The target is a DUF982 domain-containing protein.

Target sequence: MIELVIAACLATGECRESRLTYDANDVSLMTCIVAGQAEIARWQQQHPAWQVKRWHCDIARQYGEVL

Starting minibinder: MSDEEIKKYFDEIREIAVDLIDKLSADPGADKEKEVEKAKKKLEKKFEELKKELEEAIEKTGDPHLKMILMMLPDAKAGELLFVGQILERYKNN

None of these binders has been made or tested, so every structure and outcome here is a computed prediction.

Does swapping the binder's F83 for serine, F83S, improve binding to the target? No, the prediction is a large regression. F83 sits on helix 3 and lays its ring against the target's Q37, I40, A41, Q44 and V52. With serine there, the binder can no longer be placed on the target with confidence. A small polar side chain probably leaves empty much of the space the ring fills. The starting design remains the baseline, the one each candidate has to beat.

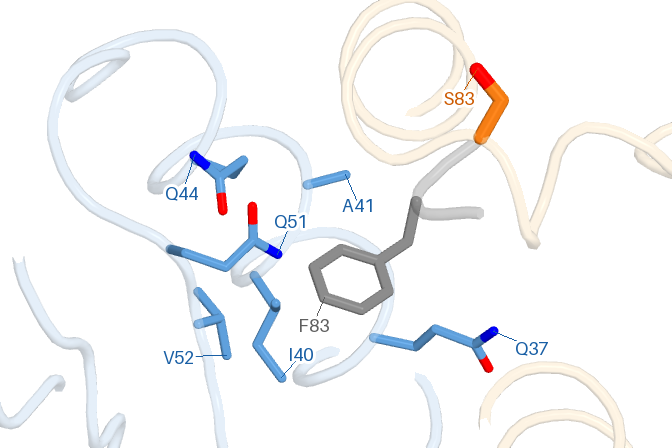
F83S beside the target's Q37, I40, A41, Q44 and V52, with the old side chain in gray, the new one in orange and target residues in blue. In every panel, a dashed line is a polar contact in that particular model; only those that persist from model to model count as bonds in the text.

Does H65W, also on helix 3, cost us anything in binding? Yes, a great deal of predicted binding is lost. The histidine only grazes the target's M30, and the tryptophan candidate has no reliable bound arrangement. A light contact need not mean spare room, and the larger double ring may simply not fit.

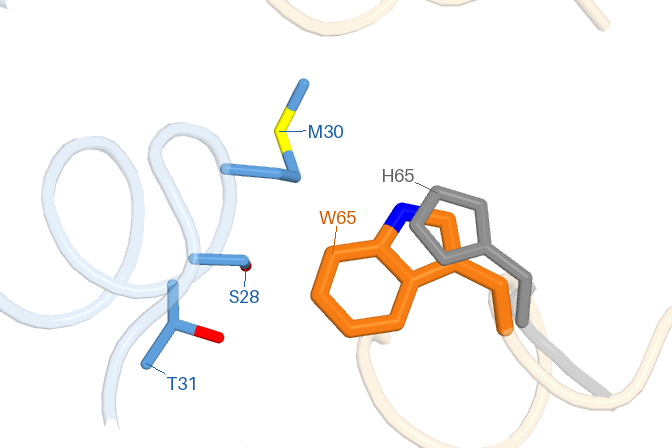
H65W, overlaid on the earlier design's pose, near the target's S28, M30 and T31.

If E15Q went into the binder's helix 1, would the complex be more or less stable? It is predicted to be about equally stable. E15 forms a salt bridge with the target's R54, whereas the neutral glutamine makes no lasting contact. The binder's D22 picks up a salt bridge to the same arginine, which may make up the difference. A tie leaves the baseline unchanged.

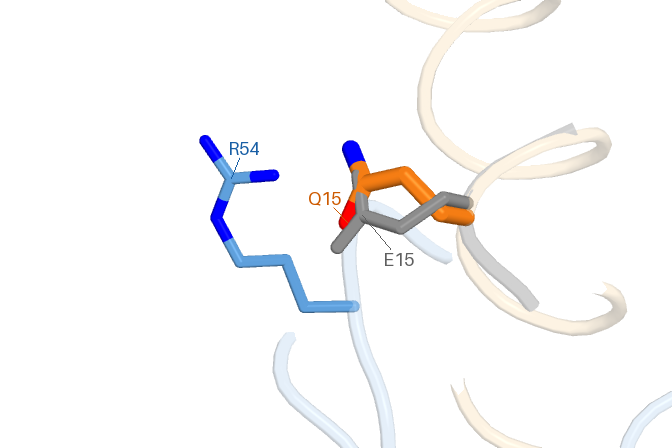
E15Q next to the target's R54.

Is I6M an improvement? No, binding is expected to get worse. I6, on helix 1, rests against the target's M30, and with methionine in its place the binder's position becomes uncertain. Both side chains are hydrophobic, so shape is the likelier issue: branched isoleucine may offer M30 a firmer surface than a long, flexible chain does.

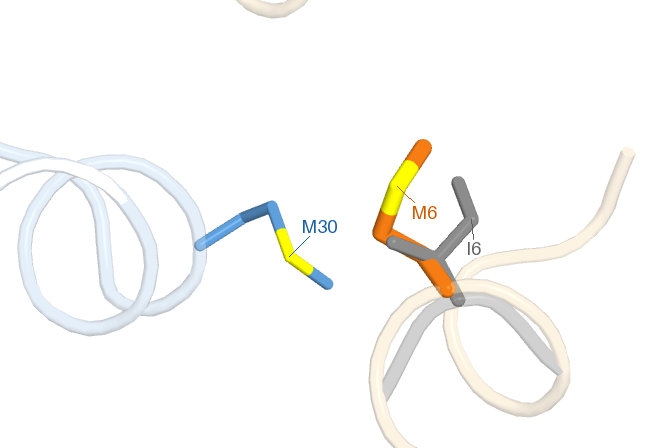
I6M beside the target's M30.

Do we give up any binding with E80L? No, the candidate gains predicted binding and becomes the baseline. On helix 3, the glutamate lies against the target's Q37, while the leucine meets the target's W55. Nearby contacts shift too: the binder's F10 and A76 take over from F83 against Q37, and its M72 reaches the target's A35. Partly burying a charge without a partner is costly, so a neutral side chain plausibly suits this spot beside a tryptophan better.

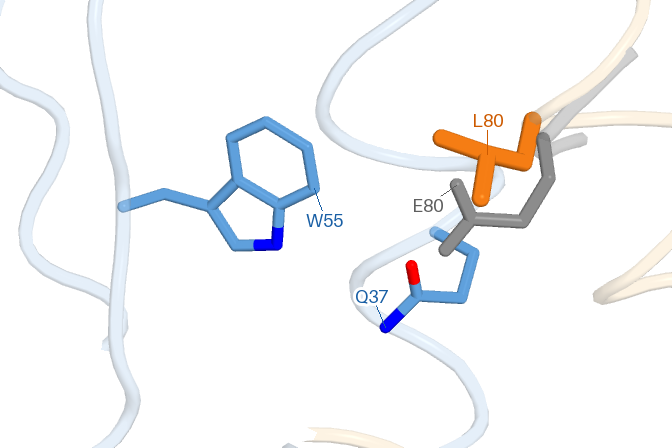
E80L with the target's Q37 and W55.

Would I21Q make the complex more or less stable? Neither, as modelled stability is about the same. I21 on helix 1 leans on the target's K53. Glutamine keeps that contact and adds a hydrogen bond to the backbone of the target's V52, while the binder's Y91 replaces its S25 as a hydrogen-bond partner for K53. The added bond may do little more than repay the cost of taking glutamine out of water. I21 stays.

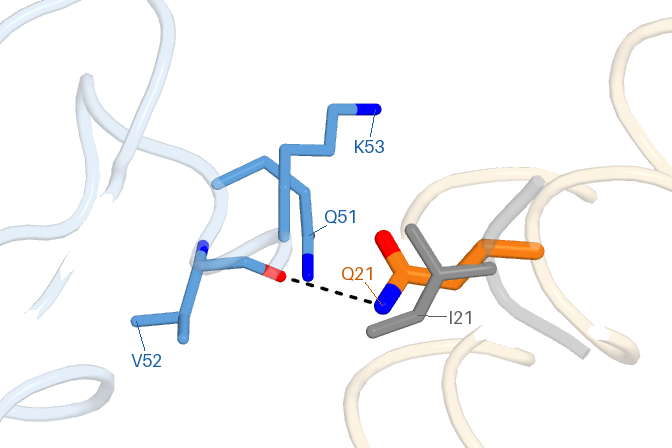
I21Q alongside the target's Q51, V52 and K53.

Does the double swap G79R and L82F improve binding? No, it is a severe regression in the prediction. Both sit on helix 3, where G79 brushes the target's Q37, A38 and A41, and L82 rests on A41. After the swaps, no dependable binding arrangement emerges. Glycine has no side chain, so an arginine this close to the target's helix could well clash, but the candidate cannot tell us which swap does the harm.

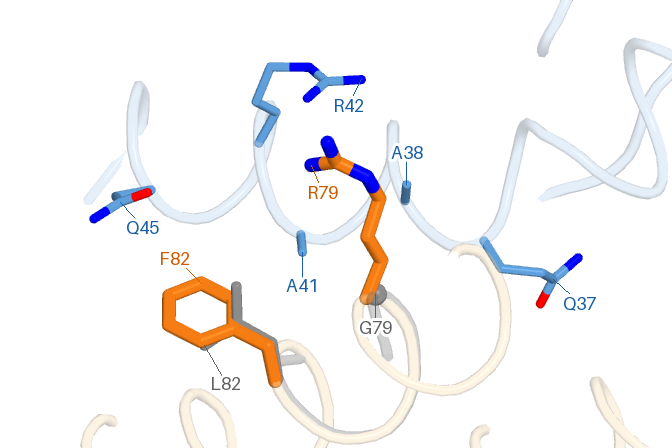
G79R and L82F, overlaid on the earlier design's pose, facing the target's Q37, A38, A41, R42 and Q45.

Does L80Q cost any binding? No, computed binding holds, and leucine stays in the baseline. Glutamine keeps the contact with the target's W55 and hydrogen-bonds to both the side chain and backbone of its Q37, though the binder's M72 and A76 lose touch with the target's T31 and V34, respectively. Since polar glutamine does about as well as leucine, the advantage over glutamate probably comes from shedding the charge or reaching W55, more than from greasiness itself.

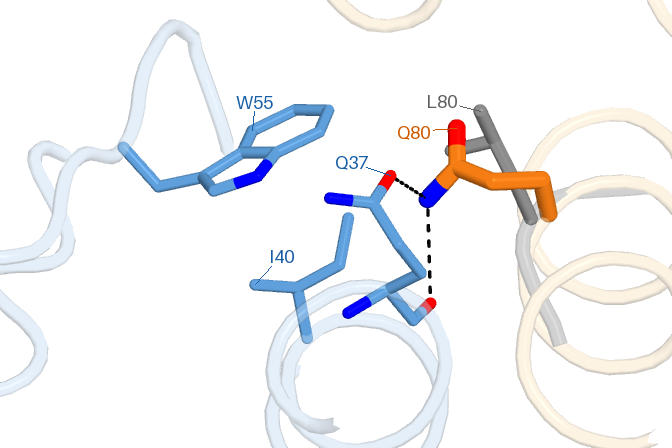
L80Q among the target's Q37, I40 and W55.

If I87T and R90H went into helix 3 together, would the complex be more or less stable? More stable, by prediction, and both swaps join the baseline. I87 hardly reaches the target's Q51, whereas threonine's hydroxyl lets it form a hydrogen bond there. H90 still lies against Q51 but gives up the arginine's contact with the target's Q44 and its hydrogen bonds to Q51 and the backbone of P48 and W50. Elsewhere, the binder's A17 meets the target's W55, and the binder's Y91 engages the target's Q51 and K53. A better fit along this strand may outweigh the lost bonds, though neither swap can be credited alone.

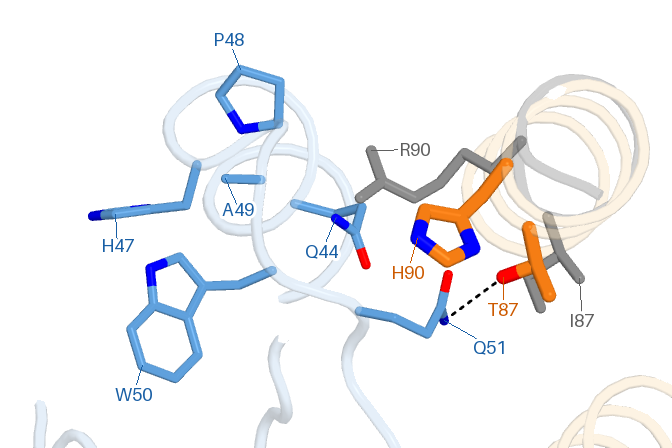
I87T and R90H near the target's Q44, P48, W50 and Q51.

Does H90F represent an improvement? Yes, predicted binding improves, and F90 is carried forward. Histidine contacts the target's Q51, while phenylalanine spans both Q51 and A11, in a target loop. The binder's last residue, N94, also settles against A11, and its S25 regains a hydrogen bond to the target's K53. A larger, less polar ring seems to cover this patch better.

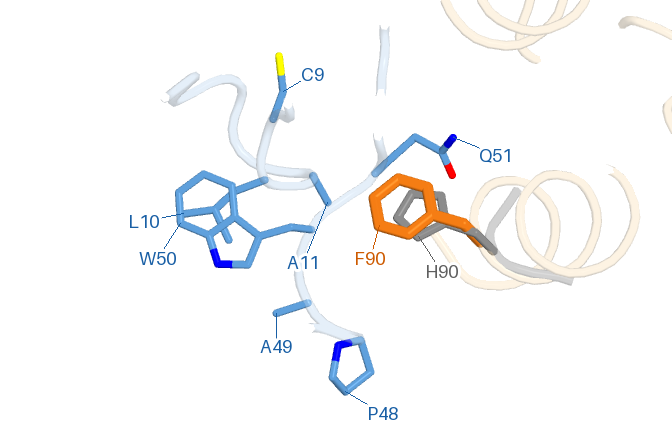
H90F with the target's A11, Q51 and neighboring residues.

Is there a price in binding for S25D? No, binding is expected to hold, and the baseline keeps its serine. On helix 1, the hydrogen bond from S25 to the target's K53 becomes a salt bridge. Charged groups are also well served by water, which may be why pairing them brings no clear gain.

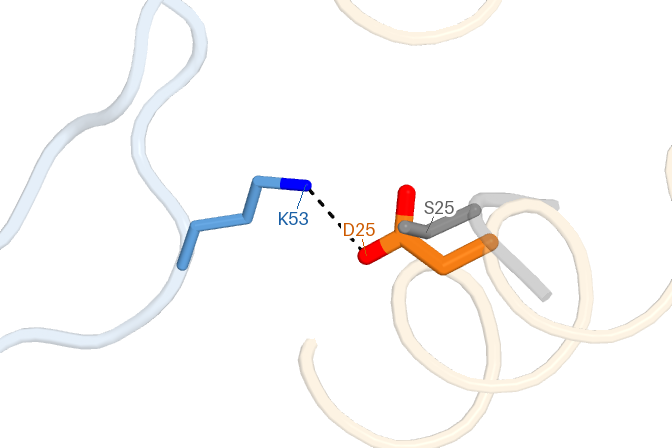
S25D opposite the target's K53.

With I21R and F83Y both in the binder, would the complex be more or less stable? It is modelled as less stable. Arginine keeps the isoleucine's contact with the target's K53 and adds a hydrogen bond to its Q51. Tyrosine hydrogen-bonds to Q51 and the backbone of the target's V52, but loses the phenylalanine's contact with A41. Meanwhile the binder's A17, S25 and T87 lose contacts with the target's W55, K53 and Q51, respectively. Accommodating the new polar groups may disturb more than it adds, although the effects of the two swaps cannot be separated.

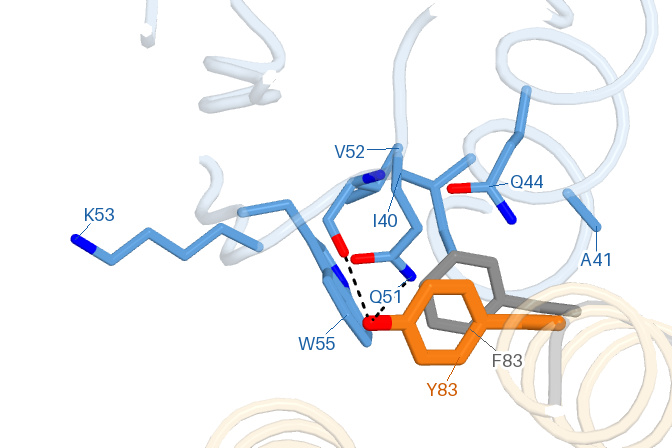
F83Y surrounded by the target's I40, A41, Q44, Q51, V52 and W55.

Does D75L improve on the baseline? No, predicted binding is neither better nor worse, so D75 stays. The aspartate, on helix 3, only skims the target's A38, and leucine makes fuller contact with it. Alanine offers just a methyl group, perhaps too little surface to matter here.

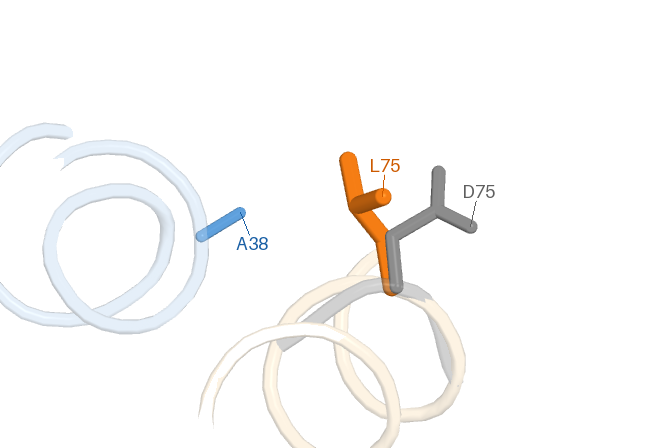
D75L next to the target's A38.

Does R14K cost us anything? No, modelled binding holds, and the baseline keeps its arginine. From helix 1, either side chain lies against the target's W55 and hydrogen-bonds to its backbone, although the binder's A17 loses contact with W55 in the lysine candidate. A long chain ending in a positive hydrogen-bond donor appears to be enough for this job.

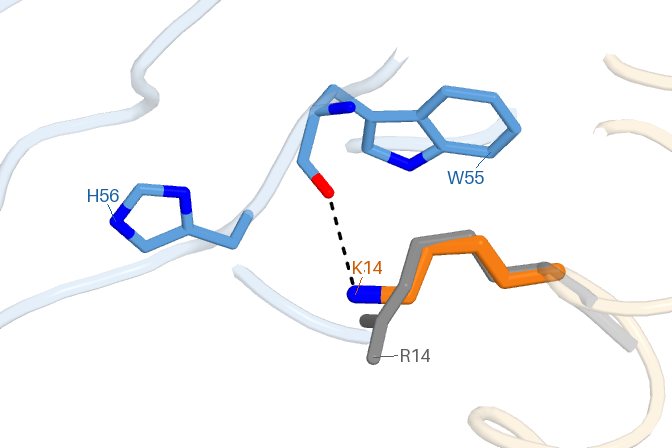
R14K beside the target's W55 and H56.

Would the complex be more or less stable with Y91N? Its computed stability is about equal, and the swap is not kept. Y91, near the end of helix 3, rests on the target's Q51, while asparagine has no persistent contact with the target. The tyrosine's contribution looks dispensable, possibly because the binder's T87 and F90 already engage Q51.

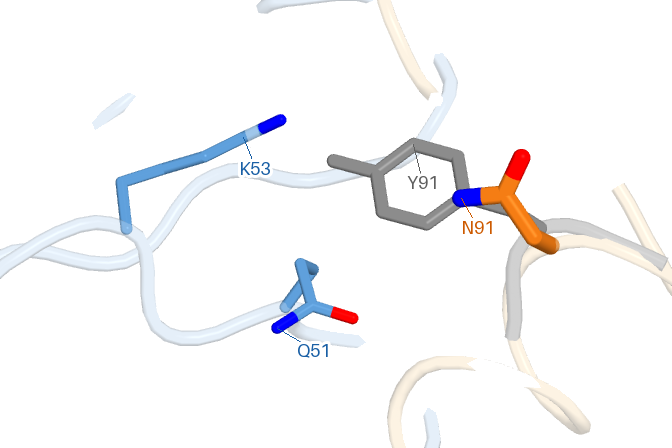
Y91N near the target's Q51 and K53.

Is F90L an improvement in binding? No, it is predicted to be a large step back. Leucine still touches the target's Q51 but, unlike phenylalanine, misses its A11. The binder's N94 loses A11 too, and its S25 no longer bonds to the target's K53. New contacts, including those between the binder's Q86 and the target's Q45, do not make up the loss. Taken with the histidine result, this suggests that the position needs the reach and flat face of a nonpolar ring.

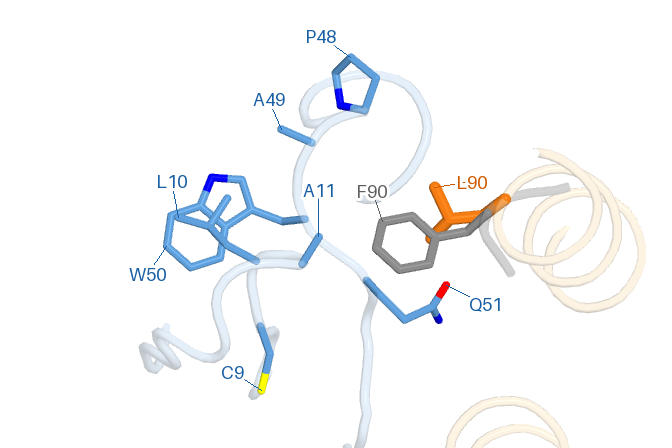
F90L with the target's A11, Q51 and the residues around them.

Do S25Y and N94W together cost any binding? Yes, the predicted loss is large. On helix 1, tyrosine trades the serine's hydrogen bond to the target's K53 for a glancing touch. At the binder's tail, tryptophan sits against the target's A11, as asparagine already does, and the binder's L82 loses contact with the target's A41. The extra bulk finds no new partner, but these contacts do not fully explain so large a drop or show which swap causes it.

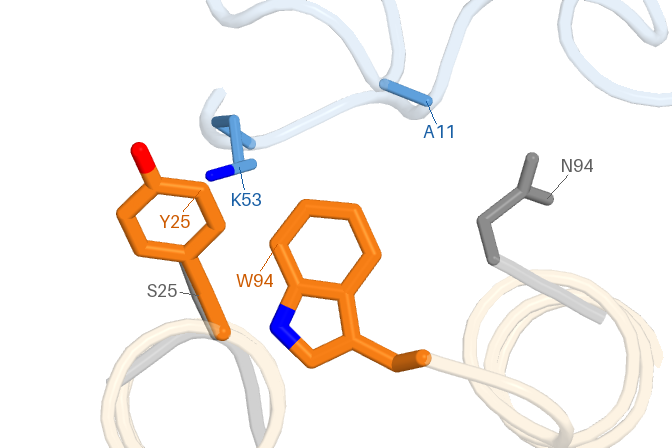
S25Y and N94W with the target's K53 and A11.

The best design overall carries E80L, I87T and R90F, the last by way of histidine, and is predicted to bind far better than the start, with a confidently modelled interface.

Its sequence: MSDEEIKKYFDEIREIAVDLIDKLSADPGADKEKEVEKAKKKLEKKFEELKKELEEAIEKTGDPHLKMILMMLPDAKAGLLLFVGQTLEFYKNN

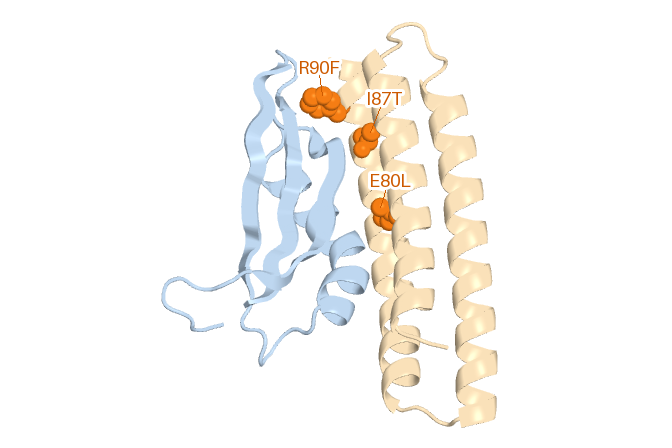
The whole final complex, with the target in pale blue, the binder in pale orange and the side chains that differ from the start as orange spheres.

Against this target, the predictions favor a binder that meets the helical surface from M30 to Q44 with well-fitted hydrophobic side chains. The binder's I6 and I69 cover the target's M30, the binder's F10, M72 and A76 gather around the target's V34, and the binder's F83 sits among the target's I40, A41, Q44, V52 and W55. Isoleucine is preferred to methionine at binder position 6, and phenylalanine is strongly preferred to serine at 83.

Along the target's strand from Q51 to W55, the predictions favor an uncharged leucine or glutamine at binder position 80 and accept arginine or lysine at 14, both facing W55. They favor phenylalanine at 90 to span the target's A11 and Q51, with threonine at 87 as a plausible hydrogen-bond partner for Q51. Binder positions 15, 21, 25, 75 and 91 each tolerate the single swap tried there, and an extra hydrogen bond or salt bridge is no guarantee of better predicted binding. The things to avoid are losing the rings at 83 or 90, returning glutamate to 80 and putting tryptophan at 65. The bulkier pairs tried at 79 and 82, at 21 and 83, and at 25 and 94 are disfavored too.